The surface covered by this antibody Fv was a mixture of helix faces, short stretches of strand and a loop, with hydrophobic side chains lying among charged ones. It belongs to a polymerase beta nucleotidyltransferase domain-containing protein from Myxococcia. Nothing here was measured: all structures and effects on binding are predictions.

Target sequence: MDLPELERCLRETLHGFEDVRLALLFGSRAKGRAREGSDVDLAVDAPRAMLGAIGAKVSAAVGAEVDVVRLSEASIPLLRELIRDSLVVHEGTAGAGALWRSRTLALLETDGPWYDRMRDAWIASVARRGLTHGQ

Starting Fv: VH: QVQLVQSGAEVKKPGSSVKVSCKASGYGLYWFTFNWVRQAPGQGLEWIGQIDLLFGTTNYNAKFQGRVTITVDKSTTTAYMELSSLRSEDTAVYFCAGSESVNPIDYLPYWGQGTTVTVSS VL: DIQMTQSPSSLSASVGDRVTITCKASQDIRSKLAWYQQKPGKAPKFLIYYASSLDWGVPDRFSGSGSGTDFTLTISSLQPEDFATYFCQQYLSLPLTFGQGTKLEIK

Predicted complex (target, then binder):
């Protein structure tokens, strides 16, 4: 299943999930690096109770394993990936993708630099201790 | 998943102000929006306003505009609602409630225990 | 502002009864309607989102239906713990608005 076919399939499948406010395709399939049998990665704004049902129905429709994460629980590195490389495959409310993007860019402006400083300090600490030292 | 814990009961005189706090704890609070909802004795629920944790963006019910100030402390994940020029009809239980959706206009899955504010002369 | 009107304002029922509570919006809110249960001295408990979807852990004797302006909450077989006040809430636009409540009492 190529990307245009996958996007169409996802949109058709998710259309029946009125409680899903936003769904983003990410990962290898969104980047155009997928191989046959690659997982389908979705990030969603939806009630937690729905994640299992979303995953099961999408997996049945696309014939692949589906990983579903909540947007409210995404890490800073994942949010950066979603901004850079994700595709909107469902909007339960008009403008949901734009609202999410605007708020996420703002979050990354405030918390992204702090995360980068902490990551860089950790990398520098590992380099001083050497690769054979357990961390 | 999210827990909301509010400050204790208040007794106030007419014309004074009250400030109620609501501390959020749990997972996935990036987009959390705090809402303040009050309930007068024997009455229904009335939305006062909201603030998002990320930017402190506020929206107020026009009925309270000019008397209410909602703020948030991002470092402690605590929201505050201050209501000024208190009258006897402001006697109510004040609830904080919220959602972790990226859309701040939402249903309210999480509720604090409520804070009783009594305004009496 | 979108006004939410519930009926009845109160009703009496027995354990095992089927109960229906209605909520009407002053304008089309699509399916952006939630239901809450509140017991005396407690905060509201969230039950239903998107008019008909049950929150996790809500017993399946609760159901919601409707879209547009007319909505219902149904309890198919009333249990002792279901005696409470029920509120609907629209979340299409700000200000968020609630119905005035329906008090469900034991007969």
């Amino acid at each position: 299943m190529d990307l245009p076919e996958l996007e169409r399939c996802l949109r058709e499948t998710l259309h029946g999930f009125e409680d899903v406010r936003l769904a983003l395709l990410f990962g290898s399939r969104a980047k155009g690096r997928a191989r046959e049998g690659s997982d389908v990665d979705l990030a969603v704004d939806a009630p937690r109770a729905m994640l299992g049902a979303i995953g099961a129905k999408v997996s049945a429709a696309v014939g692949a394993e589906v990983d579903v994460v909540r947007l409210s629980e995404a890490s800073i590195p994942l949010l950066r990936e979603l901004i850079r490389d994700s595709l909107v495959v469902h909007e339960g409310t008009a403008g949901a993708g734009a609202l999410w993007r605007s708020r996420t860019l703002a979050l990354l402006e405030t918390d992204g630099p702090w995360y980068d400083r902490m990551r860089d300090a950790w990398i520098a600490s590992v380099a001083r201790r050497g690769l054979t030292h357990g961390q | 998943q999210v827990q909301l814990v509010q400050s204790g009961a208040e007794v106030k005189k007419p014309g004074s102000s009250v400030k109620v706090s609501c501390k959020a704890s749990g997972y996935g609070l990036y987009w959390f929006t705090f809402n303040w909802v009050r309930q007068a004795p024997g009455q229904g629920l009335e939305w006062i306003g909201q603030i998002d944790l990320l930017f402190g963006t506020t929206n107020y019910n026009a009925k309270f505009q000019g008397r209410v100030t909602i703020t948030v402390d991002k470092s402690t994940t605590t929201a505050y609602m201050e209501l000024s020029s208190l009258r006897s009809e402001d006697t109510a239980v004040y609830f904080c409630a919220g959602s972790e959706s990226v859309n701040p206009i939402d249903y309210l899955p999480y509720w604090g225990q409520g804070t009783t504010v009594t305004v009496s002369s | 502002d979108i006004q939410m009107t519930q009926s009845p304002s109160s009703l009496s029922a027995s354990v095992g009864d089927r109960v229906t509570i209605t909520c009407k919006a002053s304008q089309d809110i699509r399916s952006k309607l939630a239901w809450y249960q509140q017991k005396p001295g407690k905060a509201p408990k969230f039950l239903i989102y998107y008019a008909s979807s049950l929150d996790w852990g809500v017993p399946d004797r609760f159901s919601g239906s409707g879209s547009g302006t007319d909505f219902t909450l149904t309890i198919s077989s009333l249990q002792p713990e279901d005696f409470a006040t029920y509120f609907c809430q629209q979340y299409l636009s700000l200000p968020l608005t609630f119905g005035q409540g329906t008090k469900l009492e034991i007969k």

Numbering is sequential along each chain. Binder residues carry HC (heavy chain) or LC (light chain), and all others are the target's. At the start, HC Trp31 lay among target Leu71, Leu79, Trp100 and Leu107, CDR-H3 reached Arg21, Asp45 and Arg70, and the LC covered Glu18, Asp19 and Pro47.

## Design 1: LC Tyr49Val

LC Tyr49Val was strongly favored by the calculation over the starting Fv and became the best design so far. The framework tyrosine had rested against target Asp19 and Pro47, whereas valine touched only the proline, a natural partner for a small hydrophobic group.

Contacts changed well beyond this site. HC Tyr30 gained target Ile76 and a hydrogen bond to Asp116, while the hydrogen bonds from HC Tyr107 to Arg21 and LC Lys32 to Thr93 disappeared. Removing the ring may have let the whole Fv settle differently.

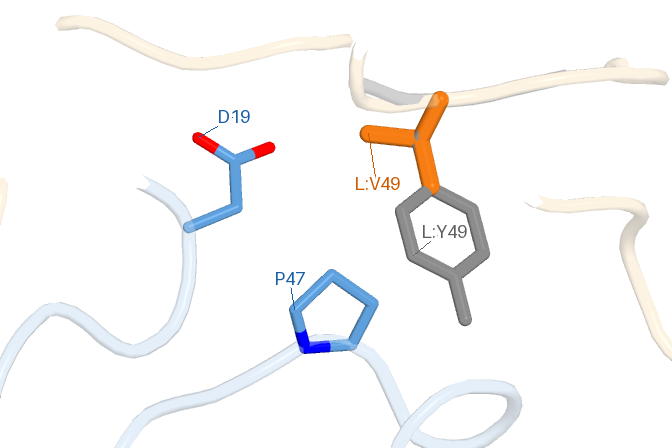
LC Tyr49Val near target Asp19 and Pro47, with the old binder overlaid on the new pose, the old side chain gray, the new one orange and target residues blue. Throughout, dashed lines are the polar contacts of just the one model drawn; a bond that most other predictions lack is treated as absent in the text.

## Design 2: HC Phe34Ala

The predicted effect of HC Phe34Ala was positive, and it was carried forward. Neither side chain at this CDR-H1 position made lasting contact with the target. HC Asn103 gained a hydrogen bond to target Thr93, while HC Tyr30 lost Ala74, Ile76 and Asp116. The benefit was presumably indirect, perhaps through the seating of neighboring loops.

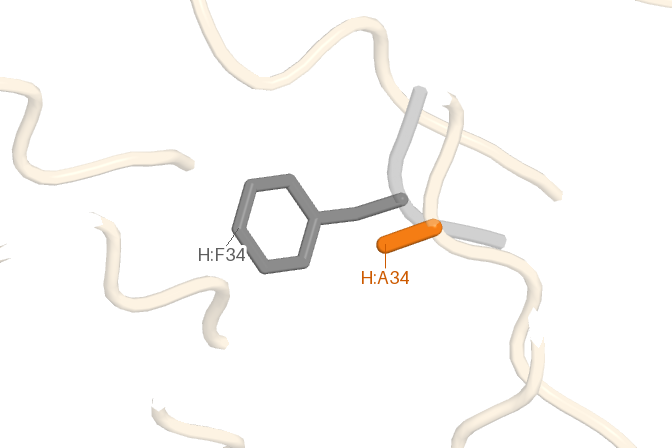
HC Phe34Ala, with no target residue near enough to draw.

## Design 3: HC Glu100Trp

HC Glu100Trp was predicted to impair binding severely and was dropped. The CDR-H3 glutamate had formed a salt bridge with target Arg70 and touched Ser72. Tryptophan kept only Ser72, and HC Asn103 lost its hold on Thr93. A bulky, neutral ring probably suited this polar spot poorly, giving up the charge pairing and disturbing the loop as well.

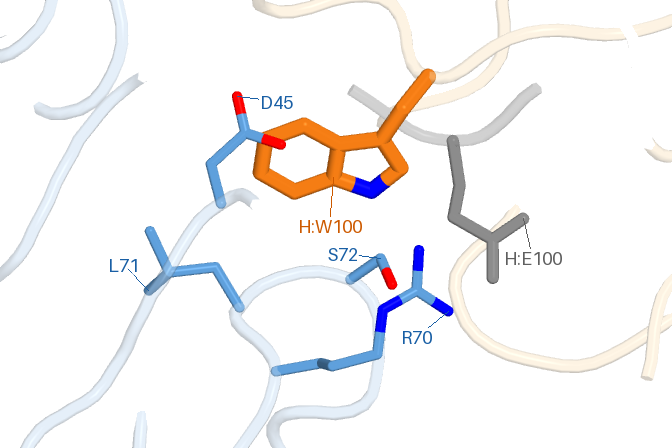
HC Glu100Trp beside target Asp45, Arg70, Leu71 and Ser72.

## Design 4: HC Tyr107Trp

With HC Tyr107Trp, the design was far inferior by the score, so tyrosine stayed. This CDR-H3 residue had leaned on target Pro47, and tryptophan reached Arg21 too. However, HC Glu100 lost packing with Arg70, HC Asn103 with Thr93, and LC Tyr50 with Met50. The larger ring seems to have made room for itself at its neighbors' expense.

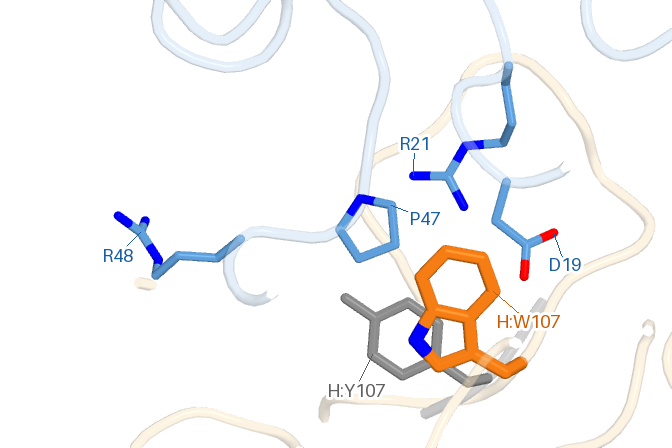
HC Tyr107Trp with target Asp19, Arg21, Pro47 and Arg48.

## Design 5: HC Trp31Leu

The calculation favored HC Trp31Leu, making this the best design so far. After the earlier mutations, the CDR-H1 tryptophan had been contacting only target Trp100. Leucine instead lay against Leu71 and Ser72, while HC Tyr30 gained Arg103 and Thr104, and HC Leu54 gained Arg103. Leucine's size and shape probably let the surrounding residues fit the target helix more closely.

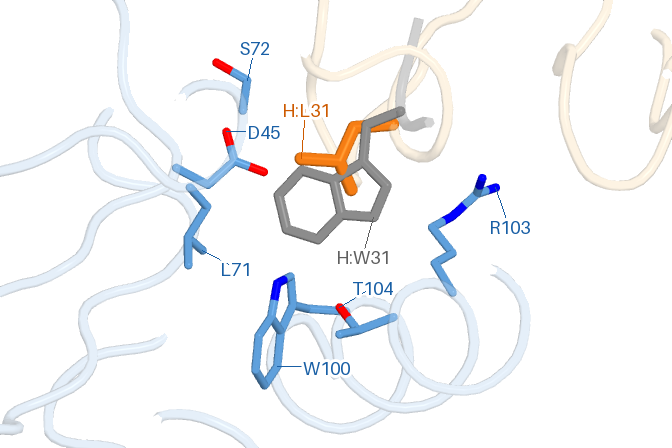
HC Trp31Leu among target Asp45, Leu71, Ser72, Trp100, Arg103 and Thr104.

## Design 6: HC Leu31Ile

HC Leu31Ile had a negative predicted effect, and leucine was retained. Isoleucine gave up target Leu71 and Ser72 and only grazed Arg103. The pose moved, and HC Tyr30 lost its hydrogen bonds with Leu71 and Arg103. Isoleucine is the same size as leucine but branches next to the backbone, which suggests that shape mattered here as well as hydrophobicity.

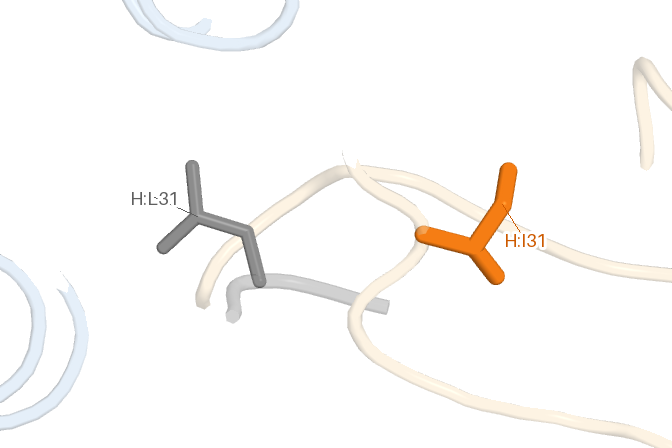
HC Leu31Ile, with the old binder overlaid on the new pose and no target residue in drawing range.

## Design 7: LC Leu54Gly

LC Leu54Gly was neutral in the calculation and was not kept. Leucine and glycine alike only brushed target Ala49, so this CDR-L2 side chain apparently contributed little to the interface.

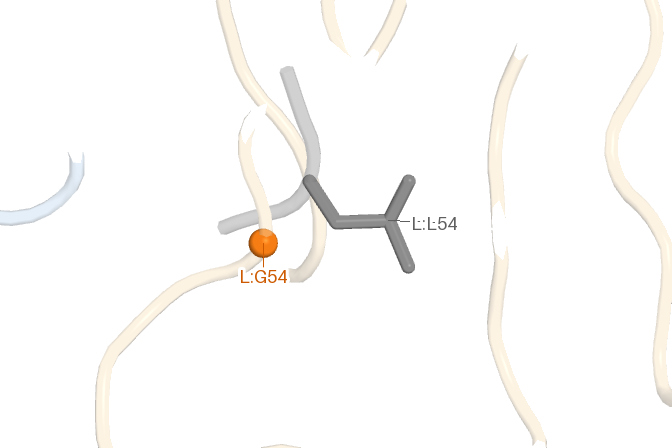
LC Leu54Gly, with no target residue close enough to show.

## Design 8: HC Gly28Leu

The predicted effect of HC Gly28Leu was negligible, and glycine remained. Its backbone had hydrogen-bonded to that of target Ser72. Leucine exchanged this for hydrophobic contact with Ile76 and Leu107, and HC Tyr27 reached Ser75, but the salt bridge from HC Glu100 to Arg70 was lost. The gains and losses may have cancelled.

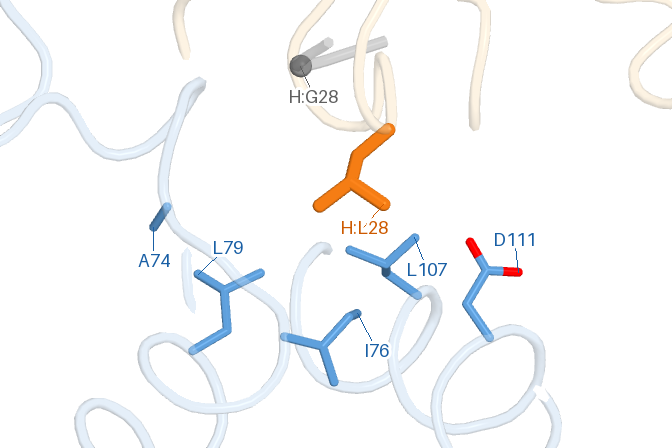
HC Gly28Leu near target Ala74, Ile76, Leu79, Leu107 and Asp111, with the old binder overlaid on the new pose.

## Design 9: HC Asp52Gly

By the score, HC Asp52Gly was level with the best design so far, which stayed in place. The CDR-H2 aspartate had formed a salt bridge with target Arg103, and glycine made no persistent contact. HC Leu31 picked up Arg103 and HC Leu54 reached Ala106, possibly compensating. Exposed salt bridges often contribute little because water competes for both charges.

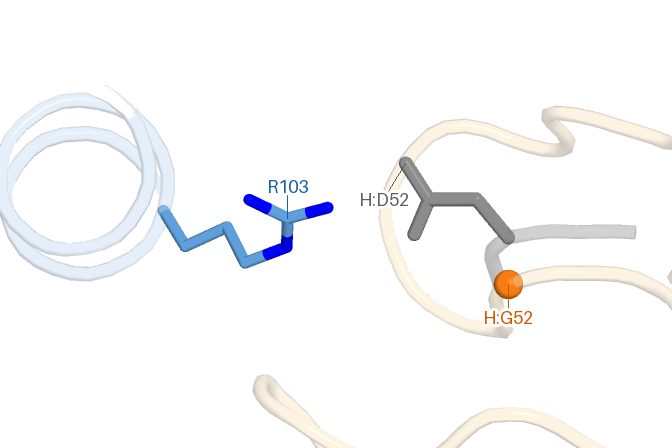
HC Asp52Gly next to target Arg103.

## Design 10: HC Tyr30His

HC Tyr30His left predicted binding about the same and was set aside. The CDR-H1 tyrosine had hydrogen-bonded to target Trp100 and the Leu71 backbone while lying against Leu79, Arg103, Thr104 and Leu107. Histidine kept only Arg103 and Leu107, including the hydrogen bond from its own backbone to Arg103. HC Leu31 gained Trp100 and Arg103 but lost Leu71, and the contacts do not fully explain why so little changed.

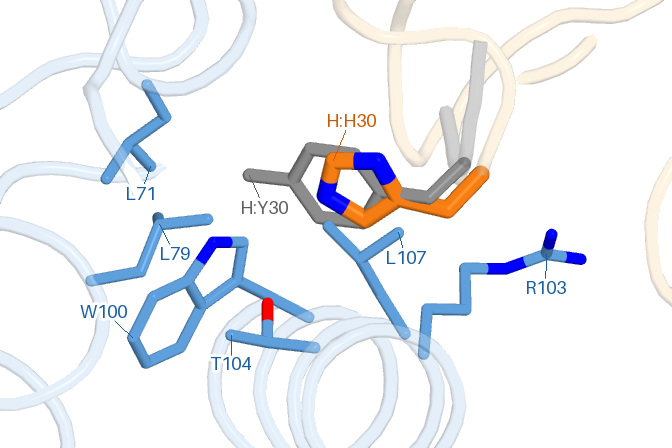
HC Tyr30His among target Leu71, Leu79, Trp100, Arg103, Thr104 and Leu107.

## Design 11: LC Leu54Trp

The calculation was indifferent to LC Leu54Trp, so leucine stayed. Even tryptophan made only glancing contact with target Ala49. Together with the glycine result, this suggested a position too peripheral for size to matter.

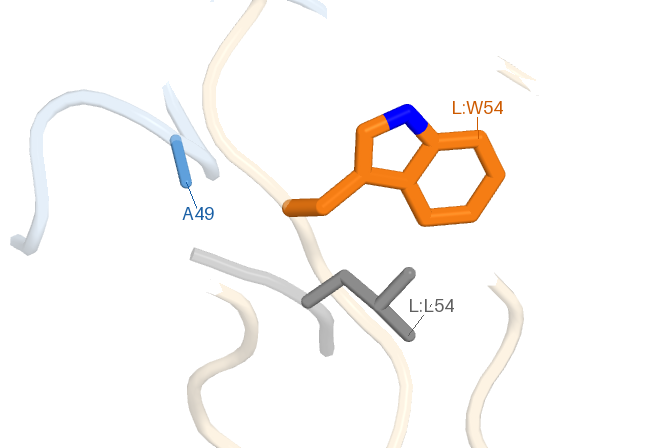
LC Leu54Trp near target Ala49.

## Design 12: LC Arg30Lys

LC Arg30Lys had no appreciable predicted effect and was not adopted. In CDR-L1, lysine still touched target Glu18 but lacked arginine's salt bridge to it, while LC Trp56 gained Arg48. Keeping a positive charge near the acidic loop may have been enough.

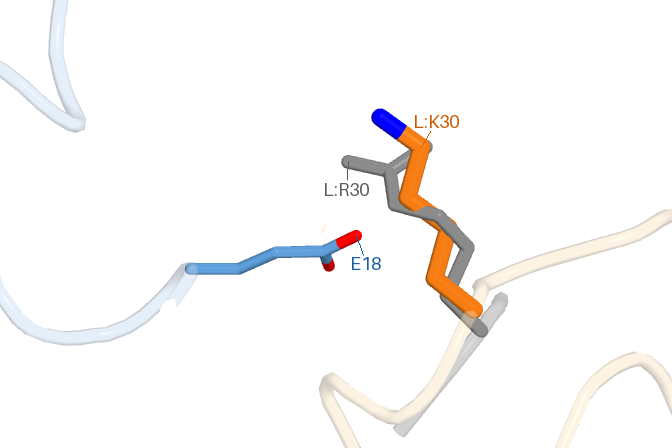
LC Arg30Lys beside target Glu18.

## Design 13: LC Asp55Gly

With LC Asp55Gly, the design was neither superior nor inferior by the score, and aspartate remained. Both residues merely skimmed target Ala49, so this CDR-L2 charge had no evident partner to lose.

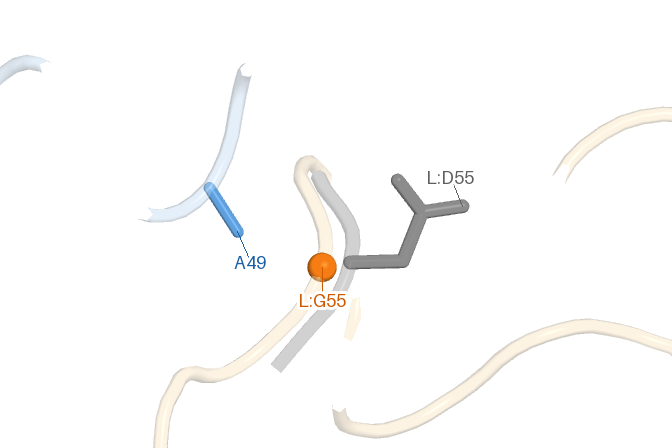
LC Asp55Gly near target Ala49.

## Design 14: HC Gly28Ser

Predicted binding was essentially unchanged by HC Gly28Ser, which was not carried forward. Like leucine, serine touched target Leu107, with loss of both the backbone hydrogen bond to Ser72 and HC Glu100's salt bridge to Arg70. Either side chain seemed to nudge CDR-H1 into a different but comparable arrangement.

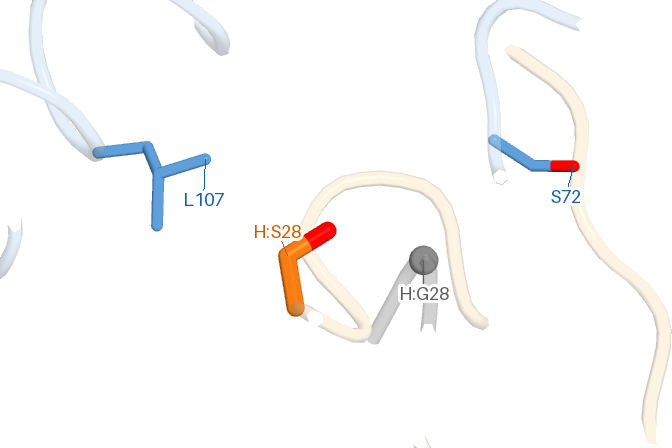
HC Gly28Ser with target Ser72 and Leu107, the old binder overlaid on the new pose.

## Design 15: LC Lys32Arg

LC Lys32Arg was neither favored nor disfavored by the calculation, so lysine stayed. Arginine reproduced this CDR-L1 residue's salt bridges with target Glu18 and Asp19. Either positive side chain appeared to suit the acidic pair.

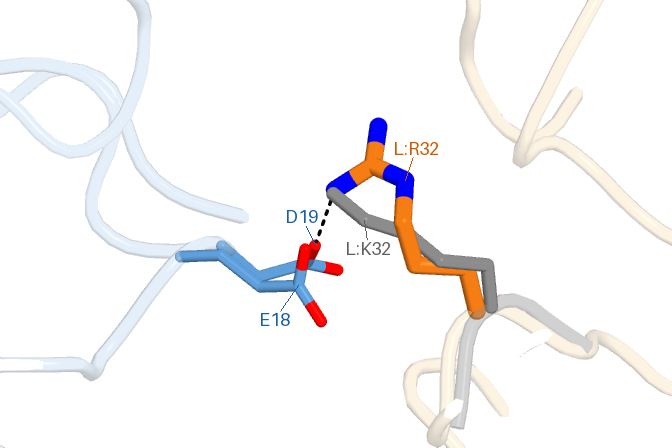
LC Lys32Arg facing target Glu18 and Asp19.

## Design 16: HC Phe55Tyr

For HC Phe55Tyr, the predicted effect was neutral, and phenylalanine was kept. The CDR-H2 ring had rested on target Arg103 and Ala106. Tyrosine held on to Arg103 and traded Ala106 for hydrogen bonds to Ser102, which may only have repaid the cost of taking its hydroxyl out of water.

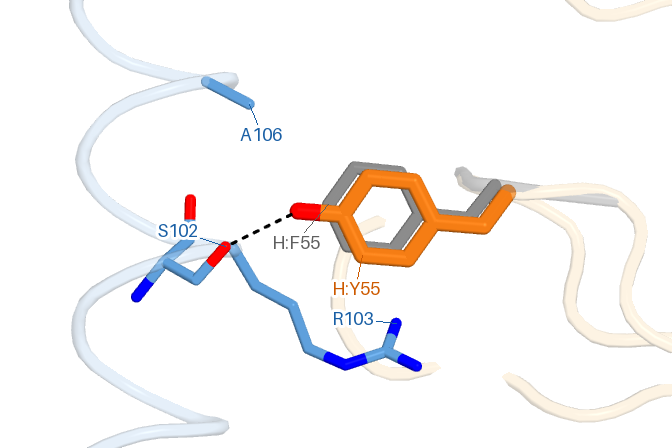
HC Phe55Tyr alongside target Ser102, Arg103 and Ala106.

## Design 17: LC Ser53Tyr

LC Ser53Tyr was about equal by the score and was left out. The CDR-L2 serine had lain just within reach of target Ala49 and Met50, and tyrosine made fuller contact with Met50. Extra packing at this edge apparently added little.

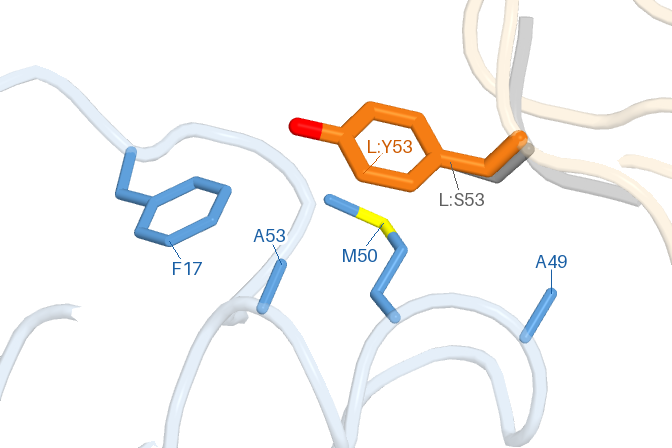
LC Ser53Tyr near target Phe17, Ala49, Met50 and Ala53.

## The final design

The best overall was design 5, combining HC Trp31Leu/Phe34Ala with LC Tyr49Val. It was far superior to the start by the score, and its interface was predicted with confidence.

Final Fv: VH: QVQLVQSGAEVKKPGSSVKVSCKASGYGLYLFTANWVRQAPGQGLEWIGQIDLLFGTTNYNAKFQGRVTITVDKSTTTAYMELSSLRSEDTAVYFCAGSESVNPIDYLPYWGQGTTVTVSS VL: DIQMTQSPSSLSASVGDRVTITCKASQDIRSKLAWYQQKPGKAPKFLIVYASSLDWGVPDRFSGSGSGTDFTLTISSLQPEDFATYFCQQYLSLPLTFGQGTKLEIK

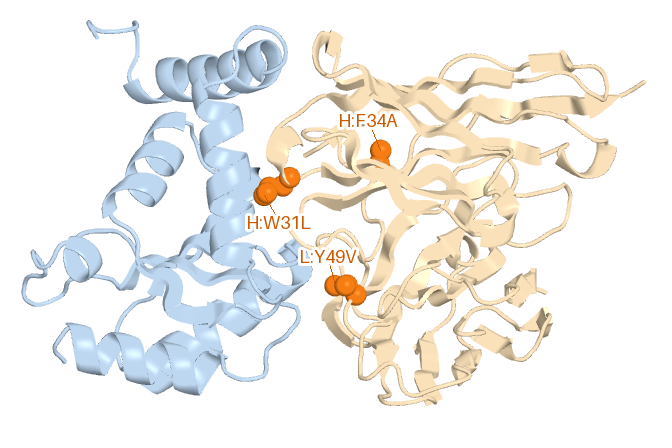
The whole final complex, with the target pale blue, the binder pale orange and side chains that differ from the start as orange spheres.

## What the predictions favor on this target

In the final model, HC Tyr30 and HC Leu31 covered the patch around target Leu71, Ser72, Trp100 and Arg103. The predictions favored leucine at HC 31 over both tryptophan and isoleucine, while HC 30 accepted histidine. Valine was preferred to tyrosine at LC 49, against Pro47, and alanine to phenylalanine at HC 34, away from direct contact.

In CDR-H3, the predictions favored keeping glutamate at HC 100, near target Arg70, and tyrosine at HC 107, against Pro47. Tryptophan was strongly disfavored at both. The HC 28 variants lost the Arg70 salt bridge without a net penalty, so fit probably mattered alongside charge. HC Ser101, HC Val102 and HC Asp106 also engaged target Arg21, Asp45 and Trp100, but were never varied.

Target Glu18 and Asp19 were met by positive residues at LC 30 and LC 32, where lysine and arginine performed alike. HC 52, HC 55 and LC 53 to LC 55 tolerated the mutations tried. Overall, the predictions favored compact hydrophobic side chains at HC 31 and LC 49, with no added bulk at the tested CDR-H3 positions.